Researcher: The difficulty at this site is its mixed chemistry. The target, the toxin component of a Pseudomonas toxin-antitoxin system, puts greasy residues such as Ile27, Trp61 and Ile111 beside positive charges at Arg23, Arg46, Lys71 and Lys101. Nearby are a polar loop around Asn107 and an acidic residue, Glu75. A binder has to cover the greasy part and still satisfy the charged and polar groups.
Target sequence: MVNTTSKPRYDLRSMQRAAKEARGLTITPRARQDAENLGYDLPGIRSLVARLEPSDFDHVWILKDDRGRVKLDIEGKEIAMDVYSPWIEAPNGDRCRIYLKMKLTHNTFAITSIQSFHQKRK
Starting sequence of the 85-residue binder, our first baseline: SEEEDEELKAAFEYYGVSDPEDFLKAYKEAYENGKPNKEFADILSAIITLVEVEDEDEGEENPENAAIAAFLKAIYYALKEKLEA

A model of the two together, with the target as the first chain:
Amino acid sequence: MVNTTSKPRYDLRSMQRAAKEARGLTITPRARQDAENLGYDLPGIRSLVARLEPSDFDHVWILKDDRGRVKLDIEGKEIAMDVYSPWIEAPNGDRCRIYLKMKLTHNTFAITSIQSFHQKRK
Amino acid sequence: SEEEDEELKAAFEYYGVSDPEDFLKAYKEAYENGKPNKEFADILSAIITLVEVEDEDEGEENPENAAIAAFLKAIYYALKEKLEA
Repeated sequence: MVNTTSKPRYDLRSMQRAAKEARGLTITPRARQDAENLGYDLPGIRSLVARLEPSDFDHVWILKDDRGRVKLDIEGKEIAMDVYSPWIEAPNGDRCRIYLKMKLTHNTFAITSIQSFHQKRK
Repeated sequence: SEEEDEELKAAFEYYGVSDPEDFLKAYKEAYENGKPNKEFADILSAIITLVEVEDEDEGEENPENAAIAAFLKAIYYALKEKLEA
């Protein structure tokens, strides 16, 4: 079964719109460092998100504890993230596939949060 | 306090991709001026989530992340209490 996983949990265009706003993007320091190692600055990260295609979607990731039970965020909500794995030509010259794990939070306004942004290994 | 401001700014810079100075301004408006800010609460919630997931991805606890998360959670809960109106 080629598409046994669920479809994306978050609307891609909504994540792209949020990521264009100054307050609509957060990223972990590790993901930020990994992106910088590929030659991406913050504008470059926003641009990569803006260029994502639905076909780049890989799977949904859900935070669970050691017993496989869903762990909840500070607001009591499931933490689910969409993993995208686009092929890109990085600013450092490498042609590679990246592992991009992100989610959309939409309370008062929309925030795209990037958890992972690193080169996939063989 | 001035020392607390420096710690908060450092945490924002470390975990926030957004403009840390703008975020610190929102914090001051919410915390020091008694003006709760829903946008600040939302941003804080997003950062807390990233910090907590980062610990799980590493497979081991990072003591610095735990301290930052506890600090940010204390601010978040204080802010949520003031947003009851």

Modeller: Both the structures and the binding outcomes we discuss are computed from models, and no experiment has tested them. In the starting model, the binder's third helix makes most of the contacts. Its Leu50 and Val53 lie on the target's strands, Asp42 hydrogen-bonds at the Asn107-Thr108 loop, and Glu39, Glu56, Asp57 and Glu58 pair with basic residues.

Researcher: Take Ser45 to Lys, on that third helix. Following this mutation, how does the binder compare with the baseline in its binding to the target?

Modeller: It is predicted to bind comparably, so the baseline stays. Ser45 only grazes the target's Ile74 and Glu75, whereas Lys45 lies against Glu75 and forms a salt bridge with it. The target's own Lys77 is also close, and that repulsion may offset the gain.

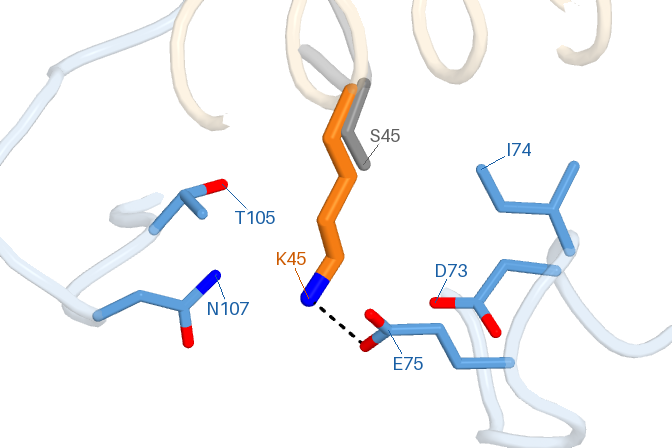
Ser45 to Lys, with the old side chain in gray, the new one in orange and the target's Asp73, Ile74, Glu75, Thr105 and Asn107 in blue. Each close-up shows one of several predicted models, with close polar atoms joined by dashes; the text counts only contacts that most of the models share.

Researcher: The next candidate pairs Ser18 to His, in a loop, with Ile43 to Thr, on the third helix. Would ordering it give me a better binder than I have now?

Modeller: No, an equivalent binder is predicted, and the baseline is unchanged. The Ser18 side chain hydrogen-bonds to the backbone of the target's Ala22, while His18 packs against Ala22 instead. Ile43 packs on Arg23, Phe109 and Ile111, but Thr43 keeps only a light touch on Ile111. The contacts don't show why that loss costs so little.

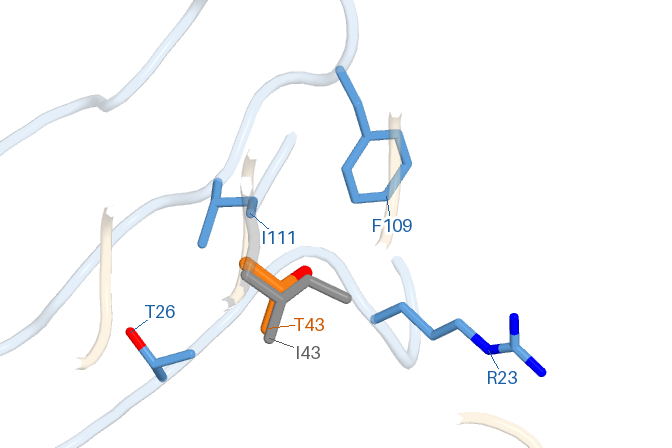
Ile43 to Thr, shown with the target's Arg23, Thr26, Phe109 and Ile111.

Researcher: Now Tyr15 to Phe on the first helix, together with Ile47 to Ala on the third. Does the binder attach to the target better than before?

Modeller: No, about as before, according to the predictions, and the baseline stands. Phe15 still packs on the target's Pro29, as Tyr15 does, and its backbone now hydrogen-bonds with that of Ile27. Ile47 has only a slight contact with Thr26, and Ala47 has none. Probably little changes because neither mutation removes a substantial contact.

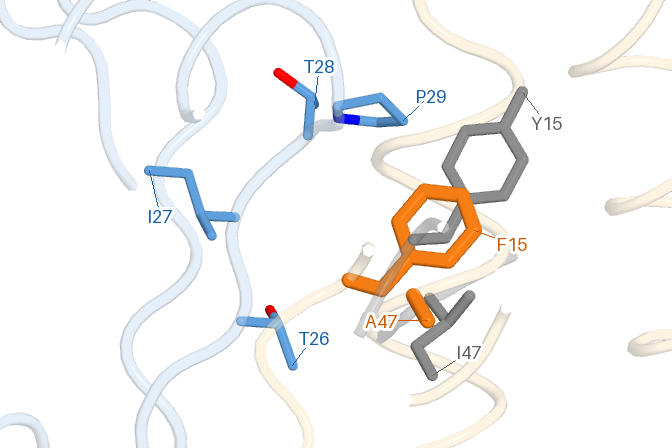
Tyr15 to Phe and Ile47 to Ala, shown with the target's Thr26, Ile27, Thr28 and Pro29.

Researcher: What would you expect if Val17 to Ile, in a loop, and Ala46 to Arg, on the third helix, were applied together and tested against the target?

Modeller: Expect far weaker binding, so the baseline is kept. The model finds no pose it can trust, which means the new contacts can't be read. In the baseline, Val17 has no steady contact with the target, while Ala46 packs on Ile111. A long, charged Arg may fit poorly against that greasy residue, but the pair doesn't separate the two effects.

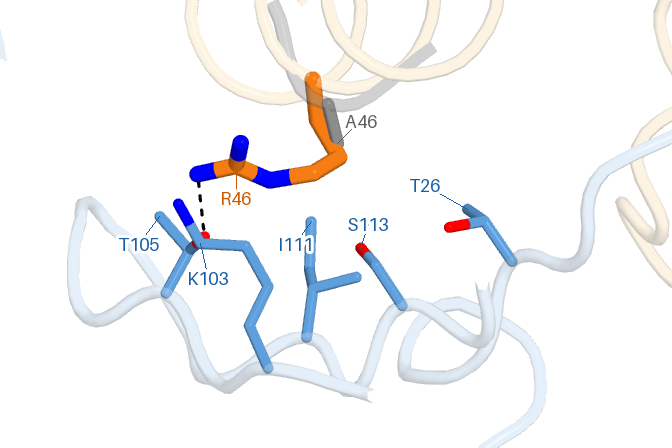
Ala46 to Arg, shown with the target's Thr26, Lys103, Thr105, Ile111 and Ser113.

Researcher: Next, Ser45 to Gln on the third helix with Tyr76 to Trp on the fourth. How does this candidate compare with the baseline in its binding?

Modeller: Comparable binding is predicted, and the baseline remains. Gln45 packs on the target's Glu75 and hydrogen-bonds to it. Trp76 packs on Ile74 and Glu75 but gives up the hydrogen bond that Tyr76 makes to Glu75. Ile48 also loses its packing on Ile74, so the gains and losses may cancel.

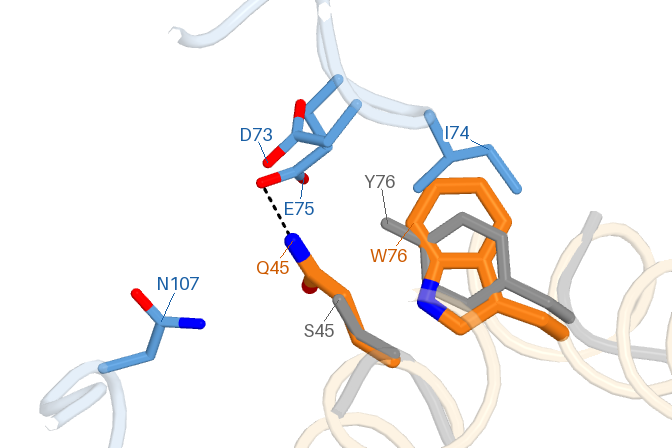
Ser45 to Gln and Tyr76 to Trp, shown with the target's Asp73, Ile74, Glu75 and Asn107.

Researcher: Two third-helix mutations next, Ser45 to Pro and Leu50 to Gln. Would ordering them give me a better binder than I have now?

Modeller: No, the prediction is an equivalent binder, and the baseline holds. Pro45 merely brushes Ile74 and Glu75, as Ser45 does. Gln50 loses Leu50's packing on the target's Ile27 but still packs on Thr26, Thr28, Ser113 and Gln115. Its side chain adds hydrogen bonds to Thr26 and to the backbone of Ile114, which may make up for the lost greasy contact.

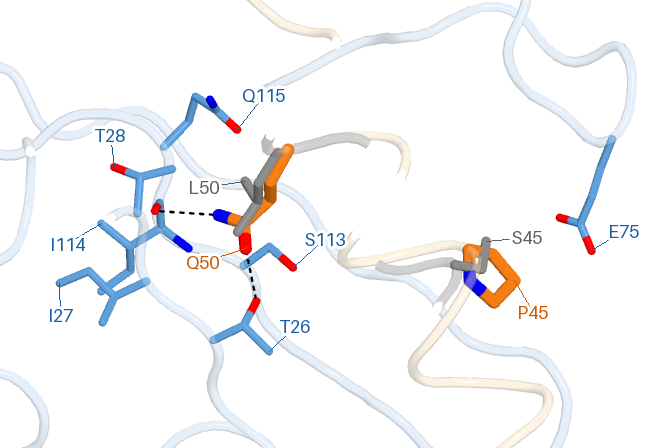
Ser45 to Pro and Leu50 to Gln, shown with the target's Thr26, Ile27, Thr28, Glu75, Ser113, Ile114 and Gln115.

Researcher: A single mutation on the second helix, Phe23 to Leu. Does the binder now attach to the target better than before?

Modeller: Yes, it is predicted to attach better, and Leu23 joins the baseline. Phe23 has no steady contact with the target, whereas Leu23 packs on the target's Arg23. The binder's Asp22 loses its salt bridge with that same arginine, so this is partly an exchange. The new packing may help, but the contacts don't fully account for the gain.

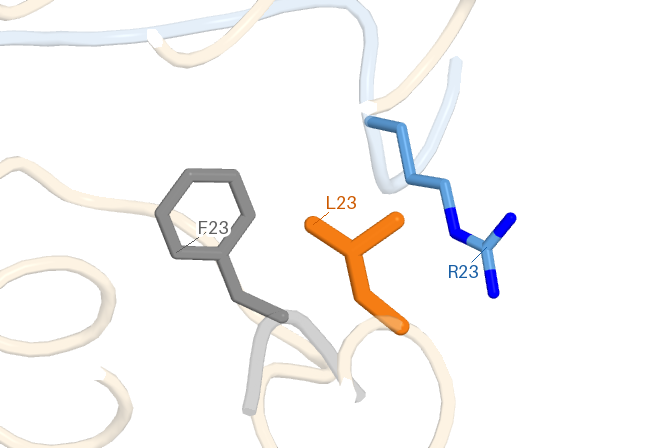
The binder's Phe23 to Leu, shown with the target's Arg23.

Researcher: With that new baseline, what would you expect from Leu50 to Tyr on the third helix?

Modeller: Expect far weaker binding, and the baseline stays. No reliable pose emerges. Leu50 packs against the target's Thr26, Ile27, Thr28, Ser113 and Gln115, and the larger, aromatic Tyr is probably too big for the space Leu fills.

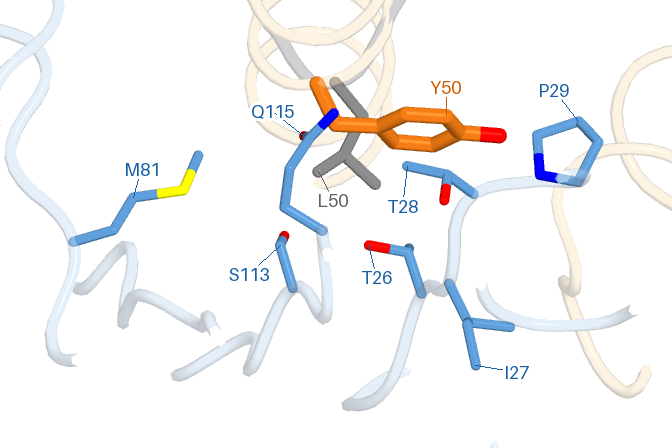
Leu50 to Tyr, shown with the target's Thr26, Ile27, Thr28, Pro29, Met81, Ser113 and Gln115.

Researcher: Then go smaller there: Leu50 to Ala, with Val53 to Ile one turn along. How does the binder compare with the baseline?

Modeller: It is predicted to bind worse, so neither mutation is kept. Ala50 loses all of Leu50's packing and is left with a hydrogen bond from its backbone to the target's Gln115. Ile53 still packs on Trp61, Ile79, Met81 and Gln115, just as Val53 does. The visible loss is at position 50, though the two mutations were not tested apart.

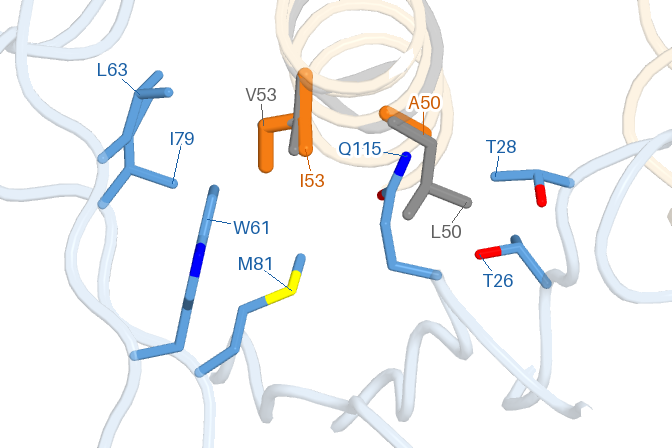
Leu50 to Ala and Val53 to Ile, shown with the target's Thr26, Thr28, Trp61, Leu63, Ile79, Met81 and Gln115.

Researcher: Now Asp19 to Glu, in a loop, and Ile48 to Glu, on the third helix. Would that give me a better binder than I have now?

Modeller: No, a far worse binder is predicted, and the baseline is retained. Again there is no dependable pose. Asp19 forms a salt bridge with the target's Arg23, and Glu19 would keep the charge. Ile48 packs on Ile74, where a charged Glu is likely a poor match, but the pair leaves the cause open.

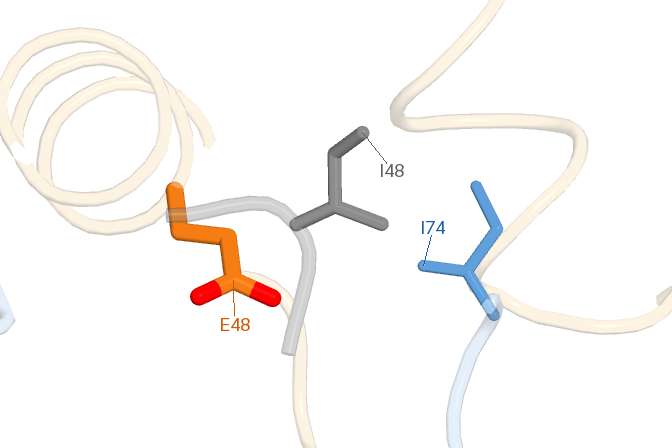
Ile48 to Glu, laid onto the earlier design's pose and shown with the target's Ile74.

Researcher: The next candidate has Gly16 to Ser, in a loop, and Ser45 to Gln, on the third helix. Does it attach better than before?

Modeller: Yes, better attachment is predicted, and both mutations enter the baseline. Gly16 makes only faint contacts, while Ser16 packs on the target's Ile27 and hydrogen-bonds to Arg32. Gln45 packs on Ile74 and hydrogen-bonds to Asn107. The backbones of Ser18 and Asp19 now also hydrogen-bond to Arg23. The added polar contacts may explain the gain, but it can't be divided between the two mutations.

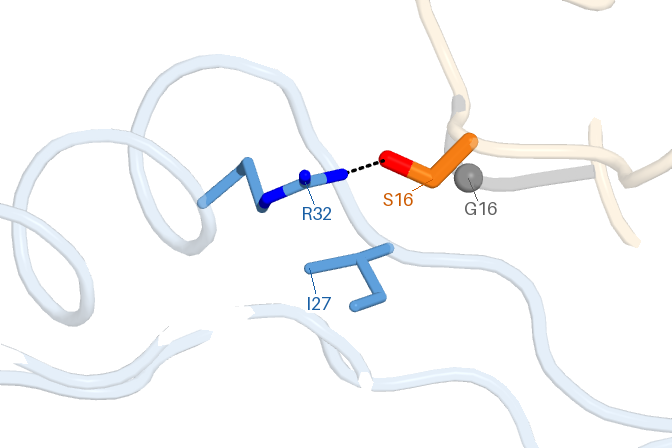
Gly16 to Ser, shown with the target's Ile27 and Arg32.

Researcher: What would you expect from Asp42 to His with Glu54 to Leu, both on the third helix?

Modeller: Expect far weaker binding, so the baseline stays. Asp42 hydrogen-bonds to the target's Asn107 and to the backbones of Thr108 and Phe109. His42 packs on more residues, including Thr105 and Ile111, but keeps only the bond to the Phe109 backbone. Leu54 packs on Thr28, as Glu54 does. The lost hydrogen bonds may outweigh the added packing, and those from the Ser18 and Asp19 backbones to Arg23 vanish too.

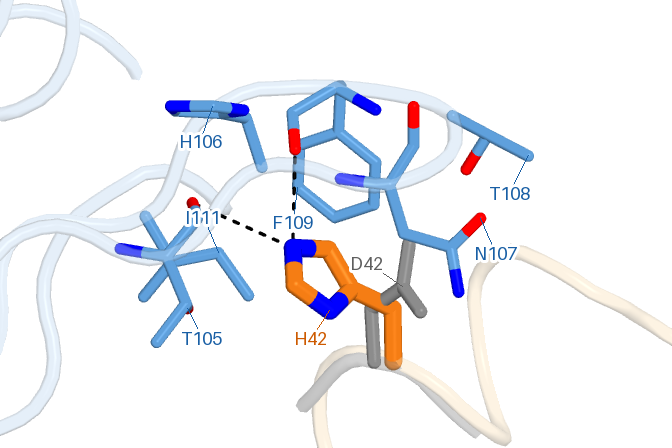
Asp42 to His, shown with the target's Thr105, His106, Asn107, Thr108, Phe109 and Ile111.

Researcher: A gentler version keeps the charge: Asp42 to Glu, along with Ile48 to Val. How does it compare with the baseline?

Modeller: It is predicted to bind far worse, and the baseline is unchanged. The longer Glu42 hydrogen-bonds to Thr108, side chain and backbone, but loses the bonds to Asn107 and the Phe109 backbone. Val48 no longer holds Ile74. The same backbone bonds to Arg23 disappear again. Charge alone may not be enough at position 42, although the second mutation clouds that reading.

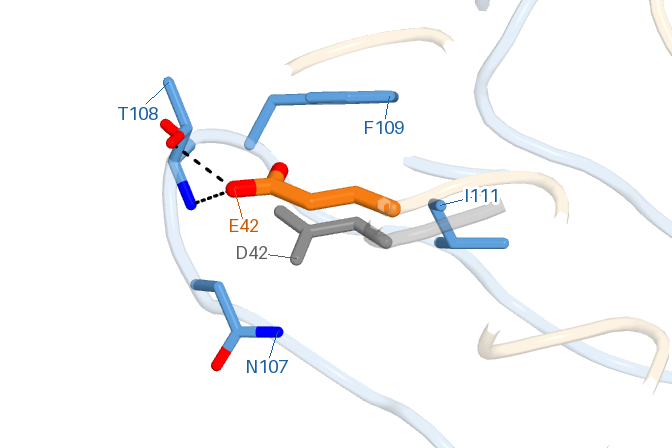
Asp42 to Glu, shown with the target's Asn107, Thr108, Phe109 and Ile111.

Researcher: Would ordering Gln45 to Asn with Ala46 to Tyr, neighbours on the third helix, give me a better binder?

Modeller: No, a far worse binder is predicted, and the baseline stands. The pose can't be trusted. In the baseline, Gln45 packs on Ile74 and hydrogen-bonds to Asn107, while Ala46 packs on Ile111. Tyr46 is much bulkier than Ala and may not fit, but shortening Gln45 could also contribute.

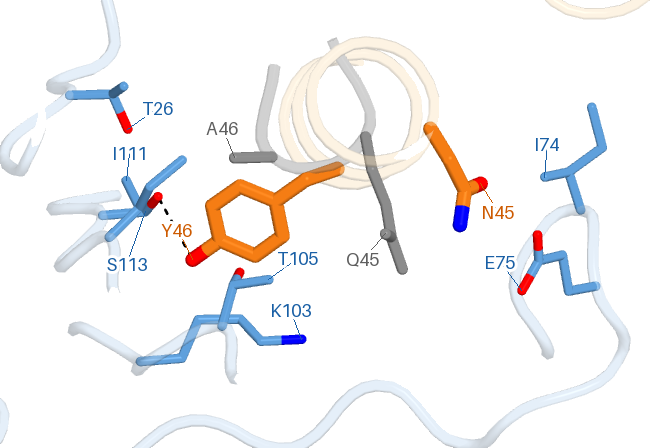
Gln45 to Asn and Ala46 to Tyr, shown with the target's Thr26, Ile74, Glu75, Lys103, Thr105, Ile111 and Ser113.

Researcher: And Ala46 to Lys with Leu50 to Gln? Does the binder attach better than before?

Modeller: No, it is predicted to attach far less well, and the baseline is kept. The model is again unsure of the pose. Leu50 to Gln appeared earlier in an equivalent candidate, though on an older baseline. That makes a long, charged Lys46 near Ile111 a plausible culprit, not a proven one.

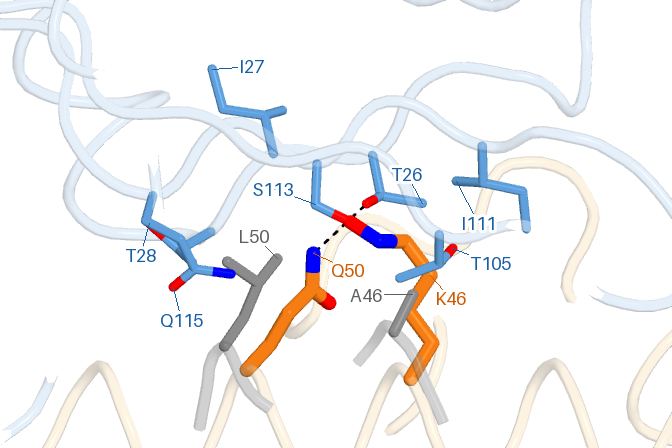
Ala46 to Lys and Leu50 to Gln, shown with the target's Thr26, Ile27, Thr28, Thr105, Ile111, Ser113 and Gln115.

Researcher: What would you expect if Val53 to Asn, alone on the third helix, were tested against the target?

Modeller: Expect far weaker binding, with the baseline unchanged. Val53 packs on the target's Trp61, Met81 and Gln115, but Asn53 packs only on Leu63. A polar side chain is probably a poor substitute for a greasy one here.

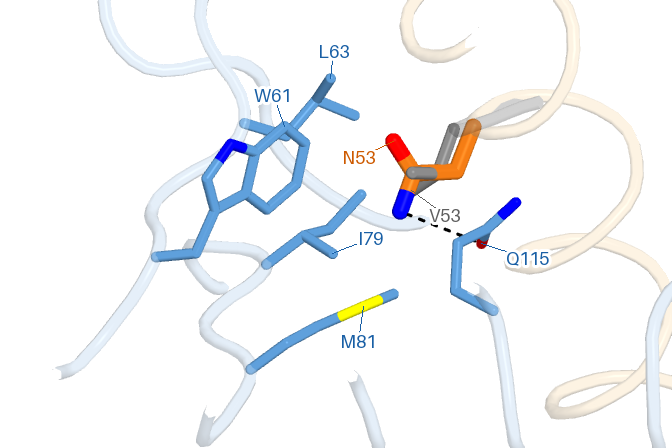
Val53 to Asn, shown with the target's Trp61, Leu63, Ile79, Met81 and Gln115.

Researcher: Next, Tyr14 to Met on the first helix and Glu52 to Tyr on the third. How does that candidate compare with the baseline?

Modeller: Comparable binding is predicted, so the baseline remains. Met14 packs on the target's Pro29, just as Tyr14 does. Glu52 hardly meets Ile79, while Tyr52 packs on Ile74. Ile43 loses its packing on Ile111, which may cancel that gain.

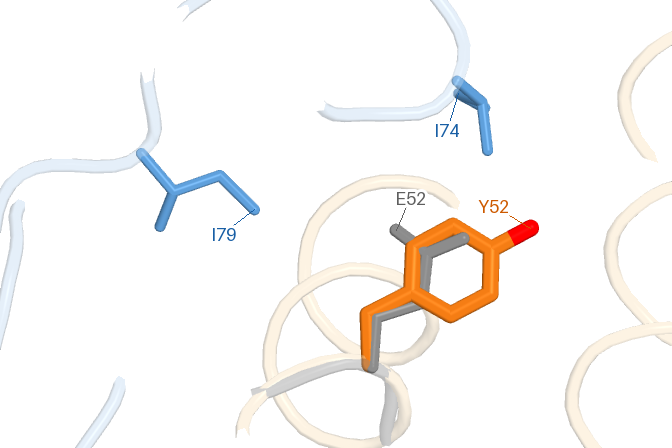
Glu52 to Tyr, shown with the target's Ile74 and Ile79.

Researcher: Last, Ser18 to Glu in the loop and Asp57 to Glu on the third helix. Would ordering these give me a better binder than I have now?

Modeller: Yes, a better binder is predicted, and both mutations are carried forward. Glu18 forms a salt bridge with the target's Arg46 and packs on Ala22 and Leu42, while its backbone keeps the hydrogen bond to Arg23. Glu57 retains Asp57's salt bridge with Lys101. The new charge pairing at Arg46 is a likely contributor, though the two mutations came together.

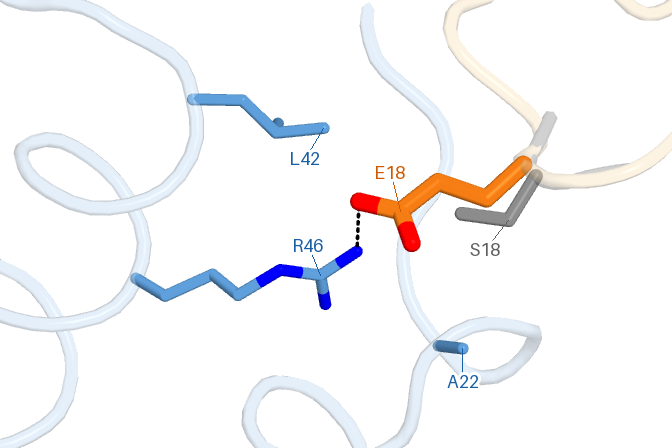
Ser18 to Glu, shown with the target's Ala22, Leu42 and Arg46.

Researcher: So which design is best overall?

Modeller: This last baseline, which carries Gly16 to Ser, Ser18 to Glu, Phe23 to Leu, Ser45 to Gln and Asp57 to Glu. It is predicted to bind far better than the starting design.
Final binder sequence: SEEEDEELKAAFEYYSVEDPEDLLKAYKEAYENGKPNKEFADILQAIITLVEVEDEEEGEENPENAAIAAFLKAIYYALKEKLEA

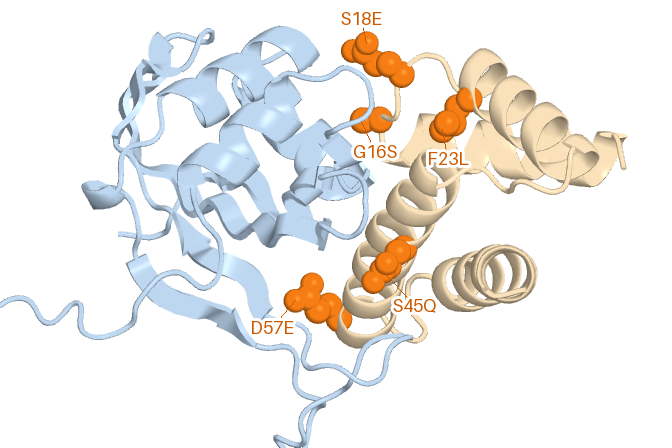
The whole final complex, with the target in pale blue, the binder in pale orange and the side chains that differ from the start as orange spheres.

Researcher: What, then, does this target want from a binder?

Modeller: The predictions favor a greasy core on the third helix. Val53 should stay greasy against Trp61, since Asn alone is costly there. Position 50 suits Leu: Tyr alone is far worse and Ala is worse in a pair, while Gln gives mixed results in pairs. Position 46, facing Ile111, seems to want a small residue. Arg, Tyr and Lys all accompany large losses, though never alone.

Around that core, the predictions favor matched polar groups. Asp42 suits the Asn107-Phe109 loop, and both replacements, each tested in a pair, do far worse. Acidic side chains suit the basic residues: Glu18 for Arg46, Glu39 for Arg23, Glu56 for Lys71 and Glu57 for Lys101. Ser16 can reach Arg32, and Gln45 can reach Asn107, although position 45 tolerates several residues. On the second helix, Leu23 against the target's Arg23 is the one gain that a single mutation isolates.

What to avoid is bulk at positions 46 and 50, a polar side chain at 53 and, more tentatively, a charge at 48 against Ile74. Extra contacts are no guarantee either: His42 packs on more of the target than Asp42 does, yet its candidate is predicted to bind far worse.